Interviewer: The site on this target, a YdhG-like domain-containing protein from Gammaproteobacteria, is mostly β-strands, with greasy and aromatic side chains mixed among charged ones. How does a nanobody cover the nonpolar surface while satisfying the polar groups beside it?

The target sequence is MLRGAENSEMLREYYEILVTPEAKHALLYMIGWASTLKGYDCFPSSHGYIKDFRFLREDDCDFAFIPNQKWMLFYFRKPCLRLQKFSREEIFGRIPDVKENANGEFTVRLKSMSDVMRLANYIES

The starting nanobody is QLQLVESGGGLVQAGGSMRLSCAASRNISDLFMGWHRQAPGKQRELVAKILEELPTYADSVKGRFTISRDNTKNTVYLQMNSLKVEDTAVYYCAARRPFSEPKYWGQGTQVTVSS

Predicted starting complex, target first:
Amino acid sequence: MLRGAENSEMLREYYEILVTPEAKHALLYMIGWASTLKGYDCFPSSHGYIKDFRFLREDDCDFAFIPNQKWMLFYFRKPCLRLQKFSREEIFGRIPDVKENANGEFTVRLKSMSDVMRLANYIES
Amino acid sequence: QLQLVESGGGLVQAGGSMRLSCAASRNISDLFMGWHRQAPGKQRELVAKILEELPTYADSVKGRFTISRDNTKNTVYLQMNSLKVEDTAVYYCAARRPFSEPKYWGQGTQVTVSS
């Protein structure tokens, strides 16, 4: 992830979007973890003025996050909900402060490295 | 389908204040909301956006404009203070899904700031 010149500049922008030291440290951990996550092609992207980061399993985007000042807004996207491991009950039971949005996806605000570590442990378990 | 209706525009003297409202036809809690503006002869530009509860502003309006949203009323607001003649434009409410381009636009409301 951080080895590509084009990705380095985008990830520097994400770092600057986050304004708390805790969220900045969480981003660095997230990128390192995502670069080693088996079965996923992970990359930063943008859509107009919104920067995001995607986790693709083949053509399915299972997860994504958006850096948002005080946290990374992390999404359990619809494709992952088709996997037995990521049911509503399991997500709400394993990840604190999860919300279900009007599009039927689940979000959590990742404010610190420990928030990301908890998420990573769940996804890899 | 989502409909966005802006209101609150009009004529105001420089230094004055104005509040714009954007009413959505349905629940918008999964959407990112923003205000854009287009002055005569210029391209439409982002003025303010709000991702959940955290706002971001264009440099030209920081400290003068405030975006907010009320998800229980499906409404987004833009409070504009210390208005300048260069703020004269048609202001558009916009909505988008998090991982796609802006898709839903209001018809716009004219804001005219006279000196």

Designer: Each candidate makes a substitution in the incumbent, the best design so far, and is compared with it. All structures and binding outcomes here are computed, not measured. Numbering runs sequentially along each chain, without an antibody scheme.

Interviewer: What's the verdict on T56V?

Designer: Unfavourable, with weaker predicted binding. Thr56, in the binder's CDR2, hydrogen-bonds to target Gln69. Valine has a similar shape but no hydroxyl, and finds no lasting partner. The missing bond probably matters, though some packing against target Tyr49, Asn68 and Trp71 also disappears.

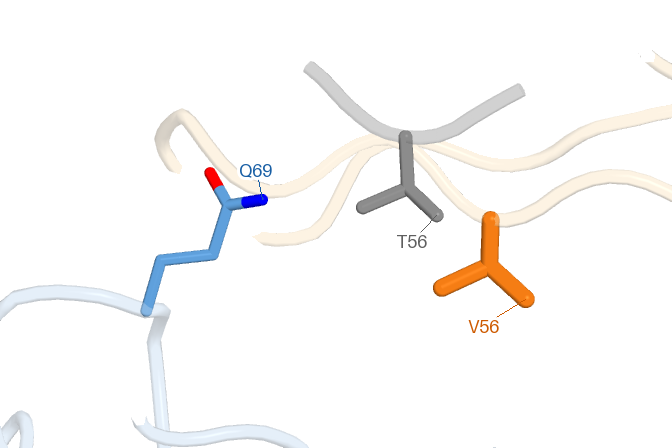
T56V beside target Gln69, with the old side chain gray, the new one orange and target residues blue. The close-ups each come from a single predicted structure, whose polar contacts are dashed; a bond that most other predictions lack is treated as absent in the text.

Interviewer: Does E52M do anything to binding at all?

Designer: Yes, it's predicted to weaken it greatly. Glu52 in CDR2 forms a salt bridge with target Arg109 and rests against Leu73. Methionine offers length without charge. The modelled complex is too uncertain to say what it touches.

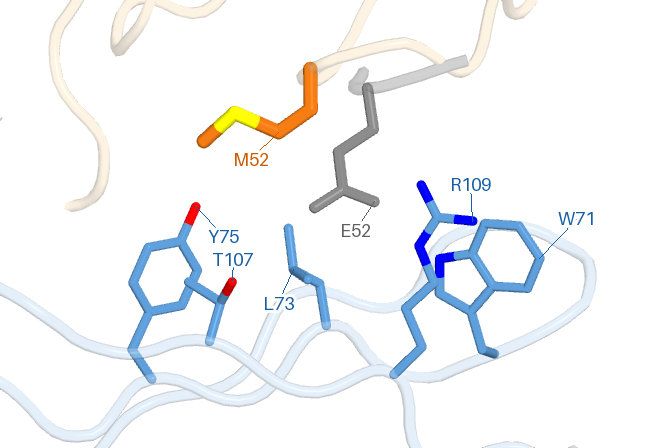
E52M with target Trp71, Leu73, Tyr75 and Arg109.

Interviewer: Should I prioritize E52A when choosing which binders to make?

Designer: No, predicted binding falls steeply. Alanine has neither the charge to pair with target Arg109 nor glutamate's reach toward Leu73, and again no reliable arrangement emerges. With both long and short neutral replacements faring badly, the carboxylate looks important.

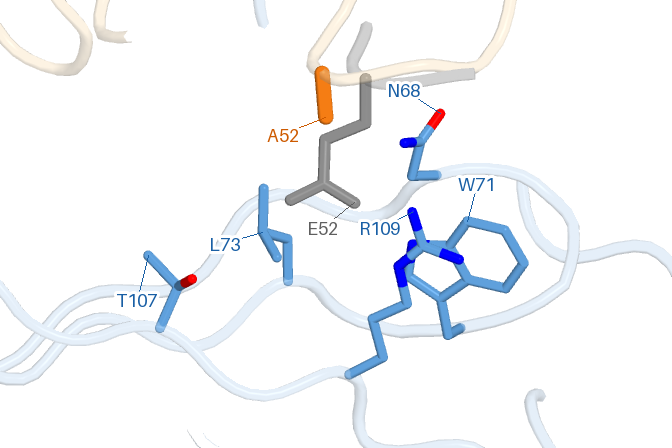
E52A with target Asn68, Trp71, Leu73 and Arg109.

Interviewer: Is R97E tolerated without loss of affinity?

Designer: No, affinity is expected to drop. Arg97 in CDR3 only grazes target Asn103, whereas glutamate hydrogen-bonds to it. However, binder Pro55 and Thr56 lose their bonds to target Gln69, so the local gain may be outweighed by disruption along CDR2.

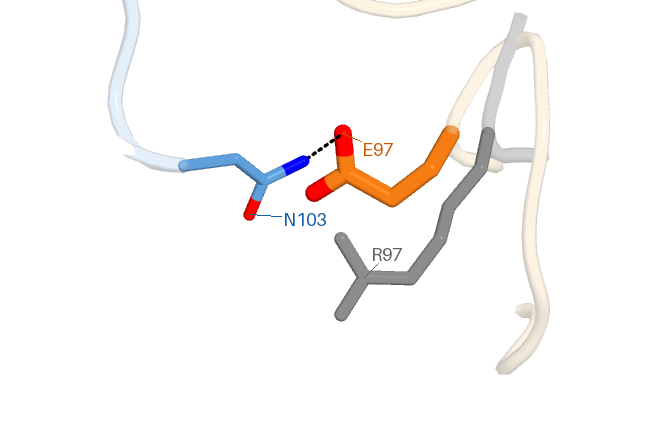
R97E beside target Asn103.

Interviewer: Would the L54W variant bind less well than the incumbent?

Designer: Yes, far less well in the prediction. Leu54 in CDR2 lies against target Asn68, Gln69, Lys70 and Trp71, and tryptophan touches the same residues. Binder Thr56 loses its bond to Gln69, hinting that the bulky ring displaces the loop, but the contacts don't fully explain so large a drop.

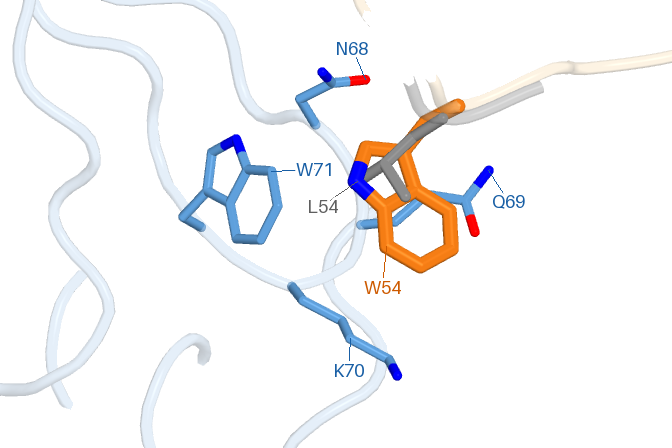
L54W with target Asn68, Gln69, Lys70 and Trp71.

Interviewer: Does N27Q compromise recognition of the target?

Designer: No, modelled recognition is essentially unaffected. Asn27 in CDR1 merely brushes target Ala102, as does the longer amide of glutamine. The starting design remains the incumbent.

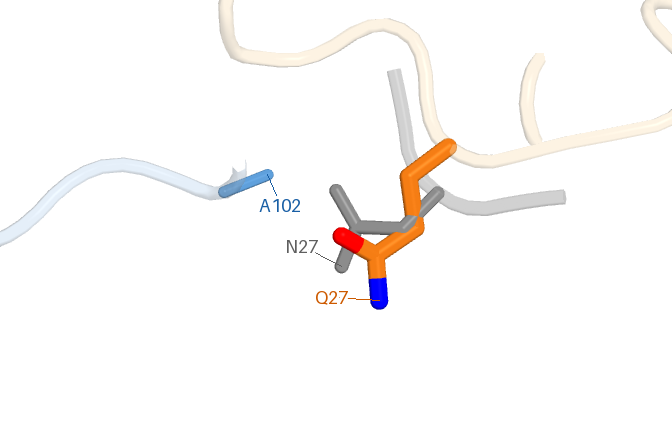
N27Q near target Ala102.

Interviewer: What's the verdict on R96Q?

Designer: Favourable: predicted binding improves, and this becomes the incumbent. Arg96 in CDR3 hydrogen-bonds to the backbone of target His47 and leans on His47 and Ile50. Glutamine keeps the bond and the Ile50 contact. No added contact explains the gain; perhaps a smaller, neutral donor is less costly to withdraw from water.

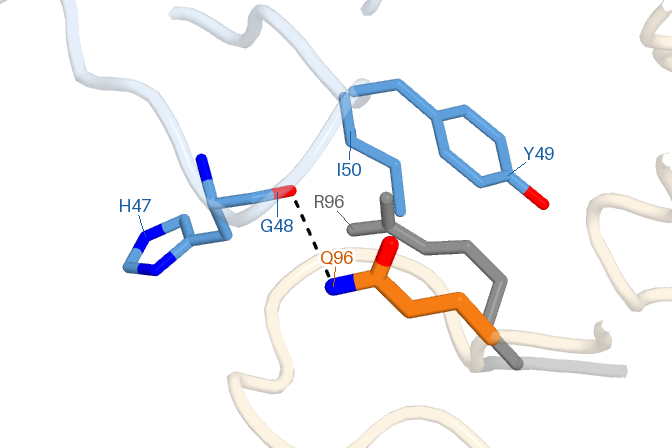
R96Q with target His47, Gly48, Tyr49 and Ile50.

Interviewer: With Gln96 in place, does E101D do anything to binding?

Designer: Not really, it's predicted to be neutral and isn't kept. Glu101 in CDR3 touches and hydrogen-bonds to target His47. The shorter aspartate bonds to the backbone of target Gly48 instead, apparently an even trade.

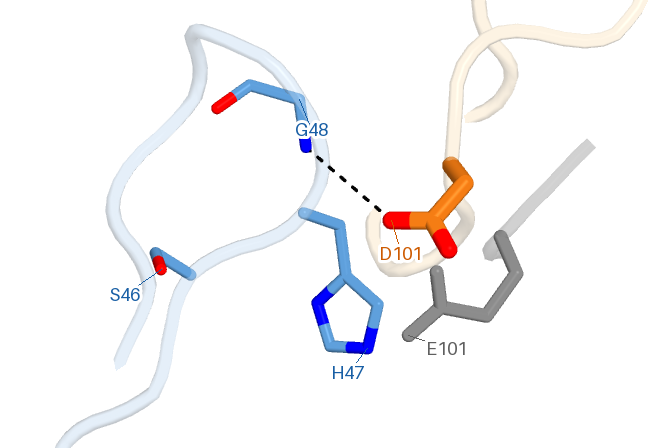
E101D with target Ser46, His47 and Gly48.

Interviewer: Should I prioritize F99M?

Designer: No, deprioritize it; computed binding falls. Phe99 in CDR3 nestles among target Asp52, Ala64, Ile66, Tyr75 and Arg77, while its backbone bonds to Arg54. Methionine preserves all of those contacts. A flat, rigid ring probably fills the space better than a flexible chain with the same neighbours.

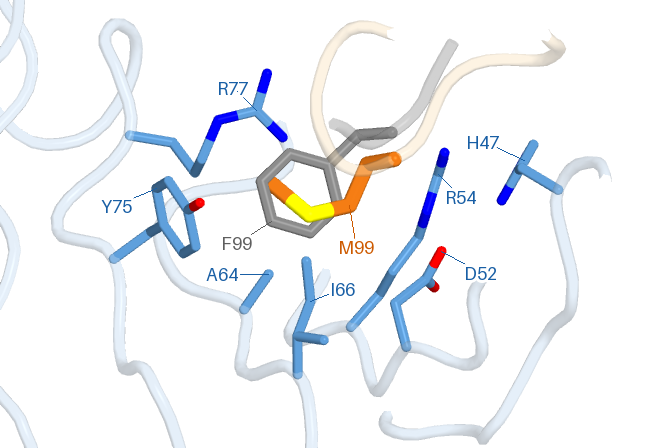
F99M among target Asp52, Arg54, Ala64, Ile66, Tyr75 and Arg77.

Interviewer: Is E52G tolerated without loss of affinity?

Designer: No, the predicted loss is large. In this incumbent, binder Glu52 hydrogen-bonds to target Trp71 as well as engaging Leu73 and Arg109. Glycine has no side chain, holds on to none of them, and may also loosen the loop.

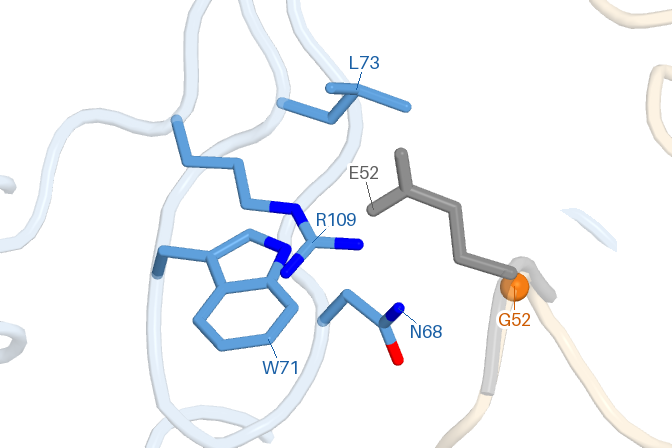
E52G with target Asn68, Trp71, Leu73 and Arg109.

Interviewer: Would L54E bind less well than the incumbent?

Designer: Yes, it's expected to bind much less well. Glutamate gains a bond to the backbone of target Gln69 but gives up leucine's contact with Trp71. Binder Leu51, Glu52 and Thr56 all lose hydrogen bonds too. A carboxylate seems a poor substitute for hydrocarbon beside that aromatic ring.

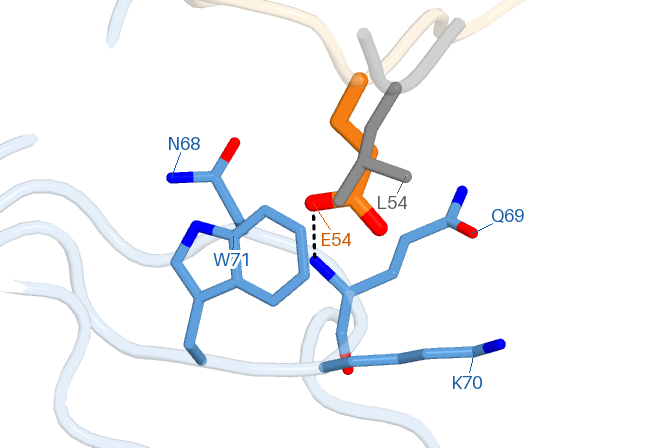
L54E with target Asn68, Gln69, Lys70 and Trp71.

Interviewer: Does S100I compromise recognition?

Designer: No, predicted recognition is about the same, so the incumbent stands. Ser100 in CDR3 hardly reaches target His47, and isoleucine does no more. Extra hydrophobic surface presumably earns little when it has nothing to cover.

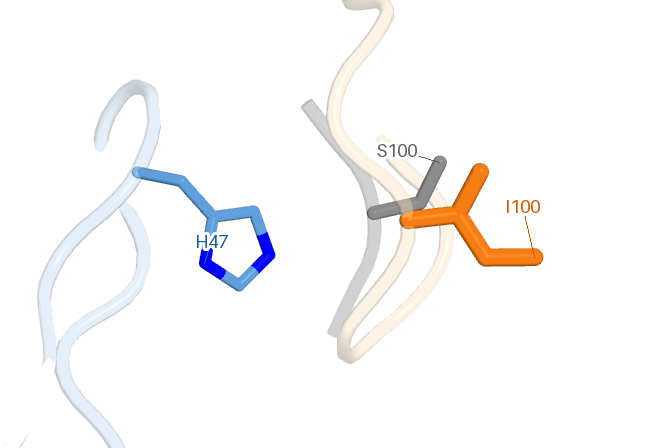
S100I near target His47.

Interviewer: What's the verdict on F32L?

Designer: Neutral. Modelled binding is essentially unchanged, and phenylalanine stays. Phe32 in CDR1 spans target Tyr49, Ile50 and Ile66. Leucine lets go of Ile66, but binder Pro98 picks it up, which may compensate.

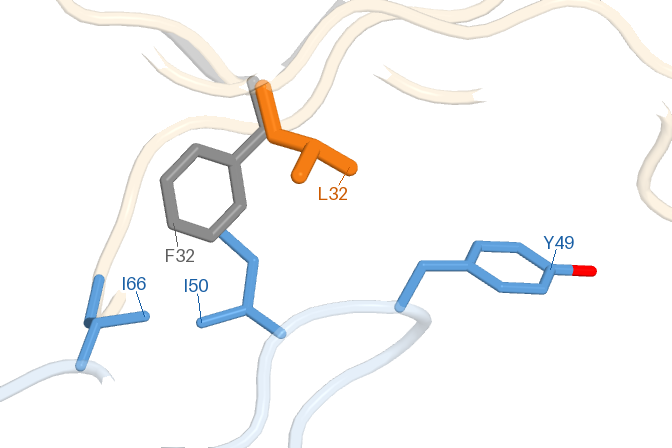
F32L with target Tyr49, Ile50 and Ile66.

Interviewer: Does E52W do anything to binding?

Designer: Yes, it weakens it sharply in the prediction. Tryptophan lies against target Ile66, Asn68 and Leu73, but forfeits glutamate's salt bridge to Arg109 and hydrogen bond to Trp71. Binder Leu51 also loses its hold on target Asn68. Broader packing here apparently cannot replace well-matched polar partners.

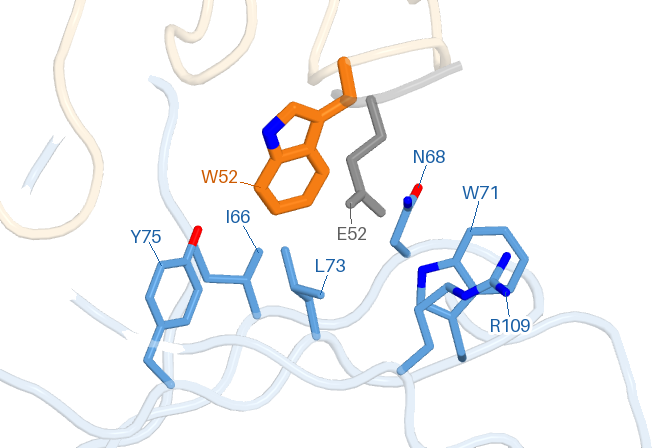
E52W with target Ile66, Asn68, Trp71, Leu73 and Arg109.

Interviewer: Should L54K be a priority to make?

Designer: No, predicted binding falls a long way. Leucine covers target Asn68, Gln69 and Trp71, while lysine touches only Gln69. Binder Glu53 loses its salt bridge to target Arg109, and the CDR2 bonds to Gln69 go too. Since either charge and a large aromatic all fare badly, this position seems to need a medium-sized nonpolar group.

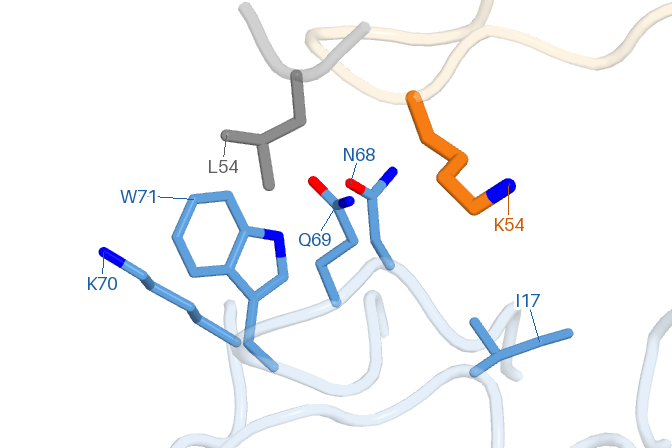
L54K with target Asn68, Gln69, Lys70 and Trp71.

Interviewer: Is P98V tolerated without loss of affinity?

Designer: No, computed affinity drops heavily. Pro98 in CDR3 sits against target Tyr75, and valine adds contacts with Ile50 and Ile66. Yet CDR2 loses interactions with target Asn68, Gln69 and Arg109. Proline's ring restricts the backbone, and may hold CDR3 in a shape that lets both loops fit together.

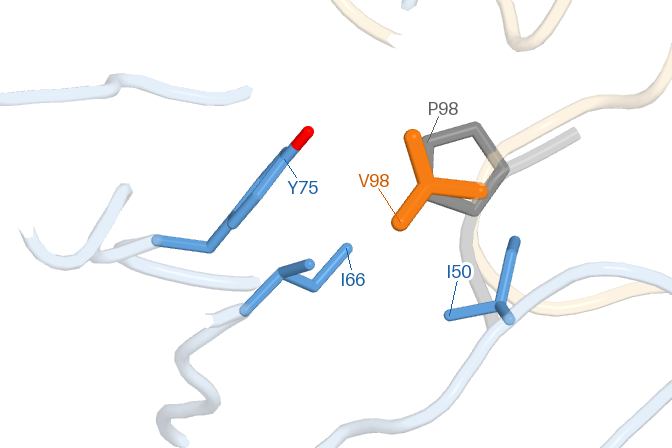
P98V with target Ile50, Ile66 and Tyr75.

Interviewer: Would K103Y bind less well than the incumbent?

Designer: No, it's predicted to bind better, and is carried forward with R96Q. Lys103 in CDR3 rests on target Tyr49. Tyrosine covers both Gly48 and Tyr49 and hydrogen-bonds to the latter's backbone. A flat ring with a polar tip plausibly suits the accessible main chain of this target loop. Nearby, binder Gly34 gains a bond to Tyr49, while binder Lys49 loses its own.

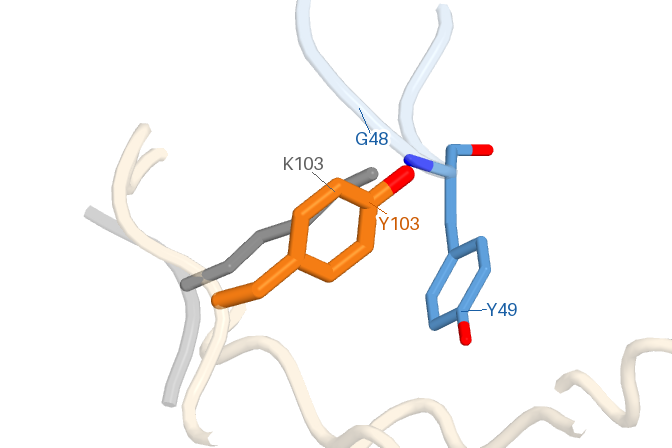
K103Y with target Gly48 and Tyr49.

Interviewer: On the R96Q+K103Y background, does T56V compromise recognition?

Designer: Yes, predicted recognition suffers severely. Threonine's bond to target Gln69 disappears and valine meets target Tyr49 instead, while binder Phe32, Gly34 and His36 lose interactions with that tyrosine. This suggests the binder shifts on the target once the hydroxyl is gone.

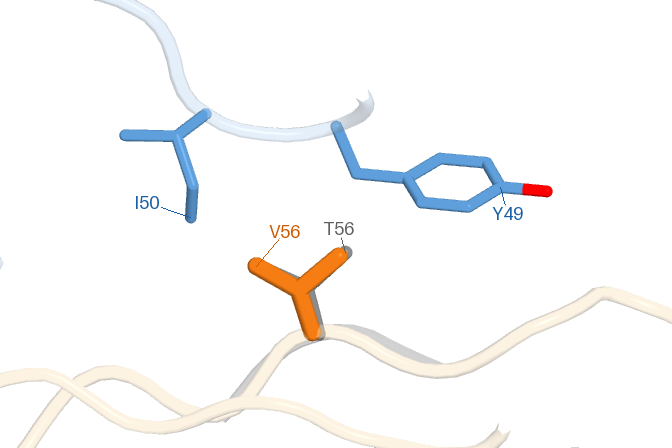
T56V with target Tyr49 and Ile50, the old binder laid onto the new pose.

Interviewer: What's the verdict on F32I?

Designer: Favourable: modelled binding improves, and the substitution is kept. Isoleucine retains the contact with target Ile50 but gives up the ring's reach to Tyr49 and Ile66. Binder Lys49 regains its bond to the Tyr49 backbone and meets Ile50, although binder Asp30, Gly34 and His36 lose hydrogen bonds. Since leucine is neutral on the earlier background, smaller size alone is an unlikely explanation. Branching near the backbone may fit better, but the contacts don't settle it.

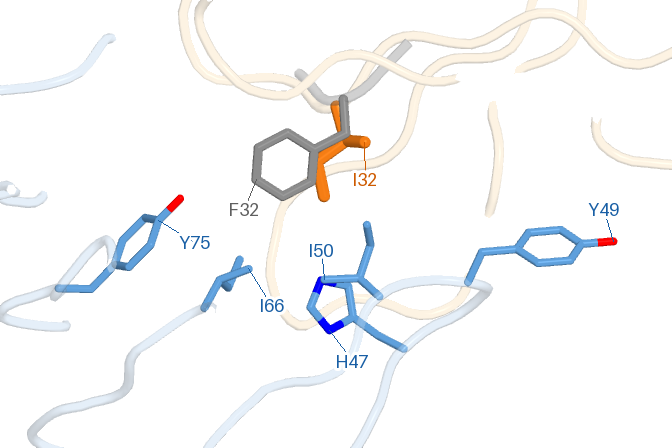
F32I with target His47, Tyr49, Ile50, Ile66 and Tyr75.

Interviewer: Which design comes out best overall?

Designer: F32I+R96Q+K103Y, which is predicted to bind far better than the start and has a confidently modelled interface.

Its sequence is QLQLVESGGGLVQAGGSMRLSCAASRNISDLIMGWHRQAPGKQRELVAKILEELPTYADSVKGRFTISRDNTKNTVYLQMNSLKVEDTAVYYCAAQRPFSEPYYWGQGTQVTVSS

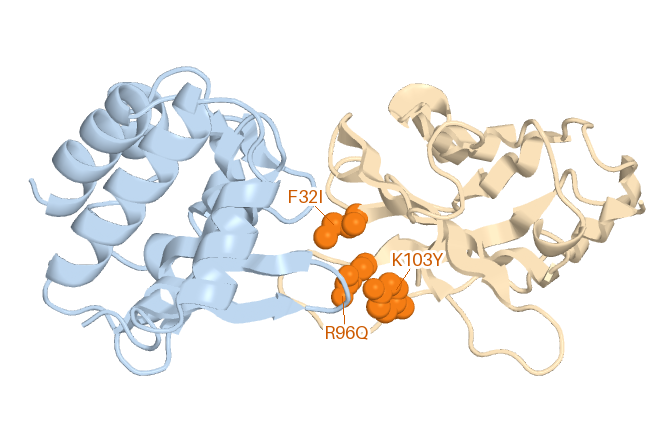
The whole final complex, with the target pale blue, the binder pale orange and the side chains changed by F32I+R96Q+K103Y as orange spheres.

Interviewer: So what does this target want from a binder?

Designer: The predictions favor a CDR2 that matches the target closely in charge and shape. Binder Glu52 and Glu53 pair with target Arg109, and every replacement tried for Glu52 is very costly. Binder Leu54 supplies moderate nonpolar bulk against target Trp71, while the backbones of binder Leu51 and Pro55 bond to target Asn68 and Gln69. Threonine is preferred to valine at binder position 56, although its bond to Gln69 is absent from the final model.

In CDR3, they favor rigid Pro98 and aromatic Phe99 against target Tyr75 and its surroundings, neutral Gln96 beside target His47, and Tyr103 over target Gly48. The hydrogen bonds first seen for Gln96 and Tyr103 don't persist in the final model, so shape may matter more there. In CDR1, compact, branched Ile32 suits target Ile50, and framework His36 and Leu46 cover target Tyr49.

The substitutions tried at binder positions 27, 100 and 101 make little predicted difference. What the predictions discourage is removing the acid at 52, putting charge or a large ring at 54, and giving up the hydroxyl at 56, the proline at 98 or the aromatic ring at 99, even when the replacement makes new contacts of its own.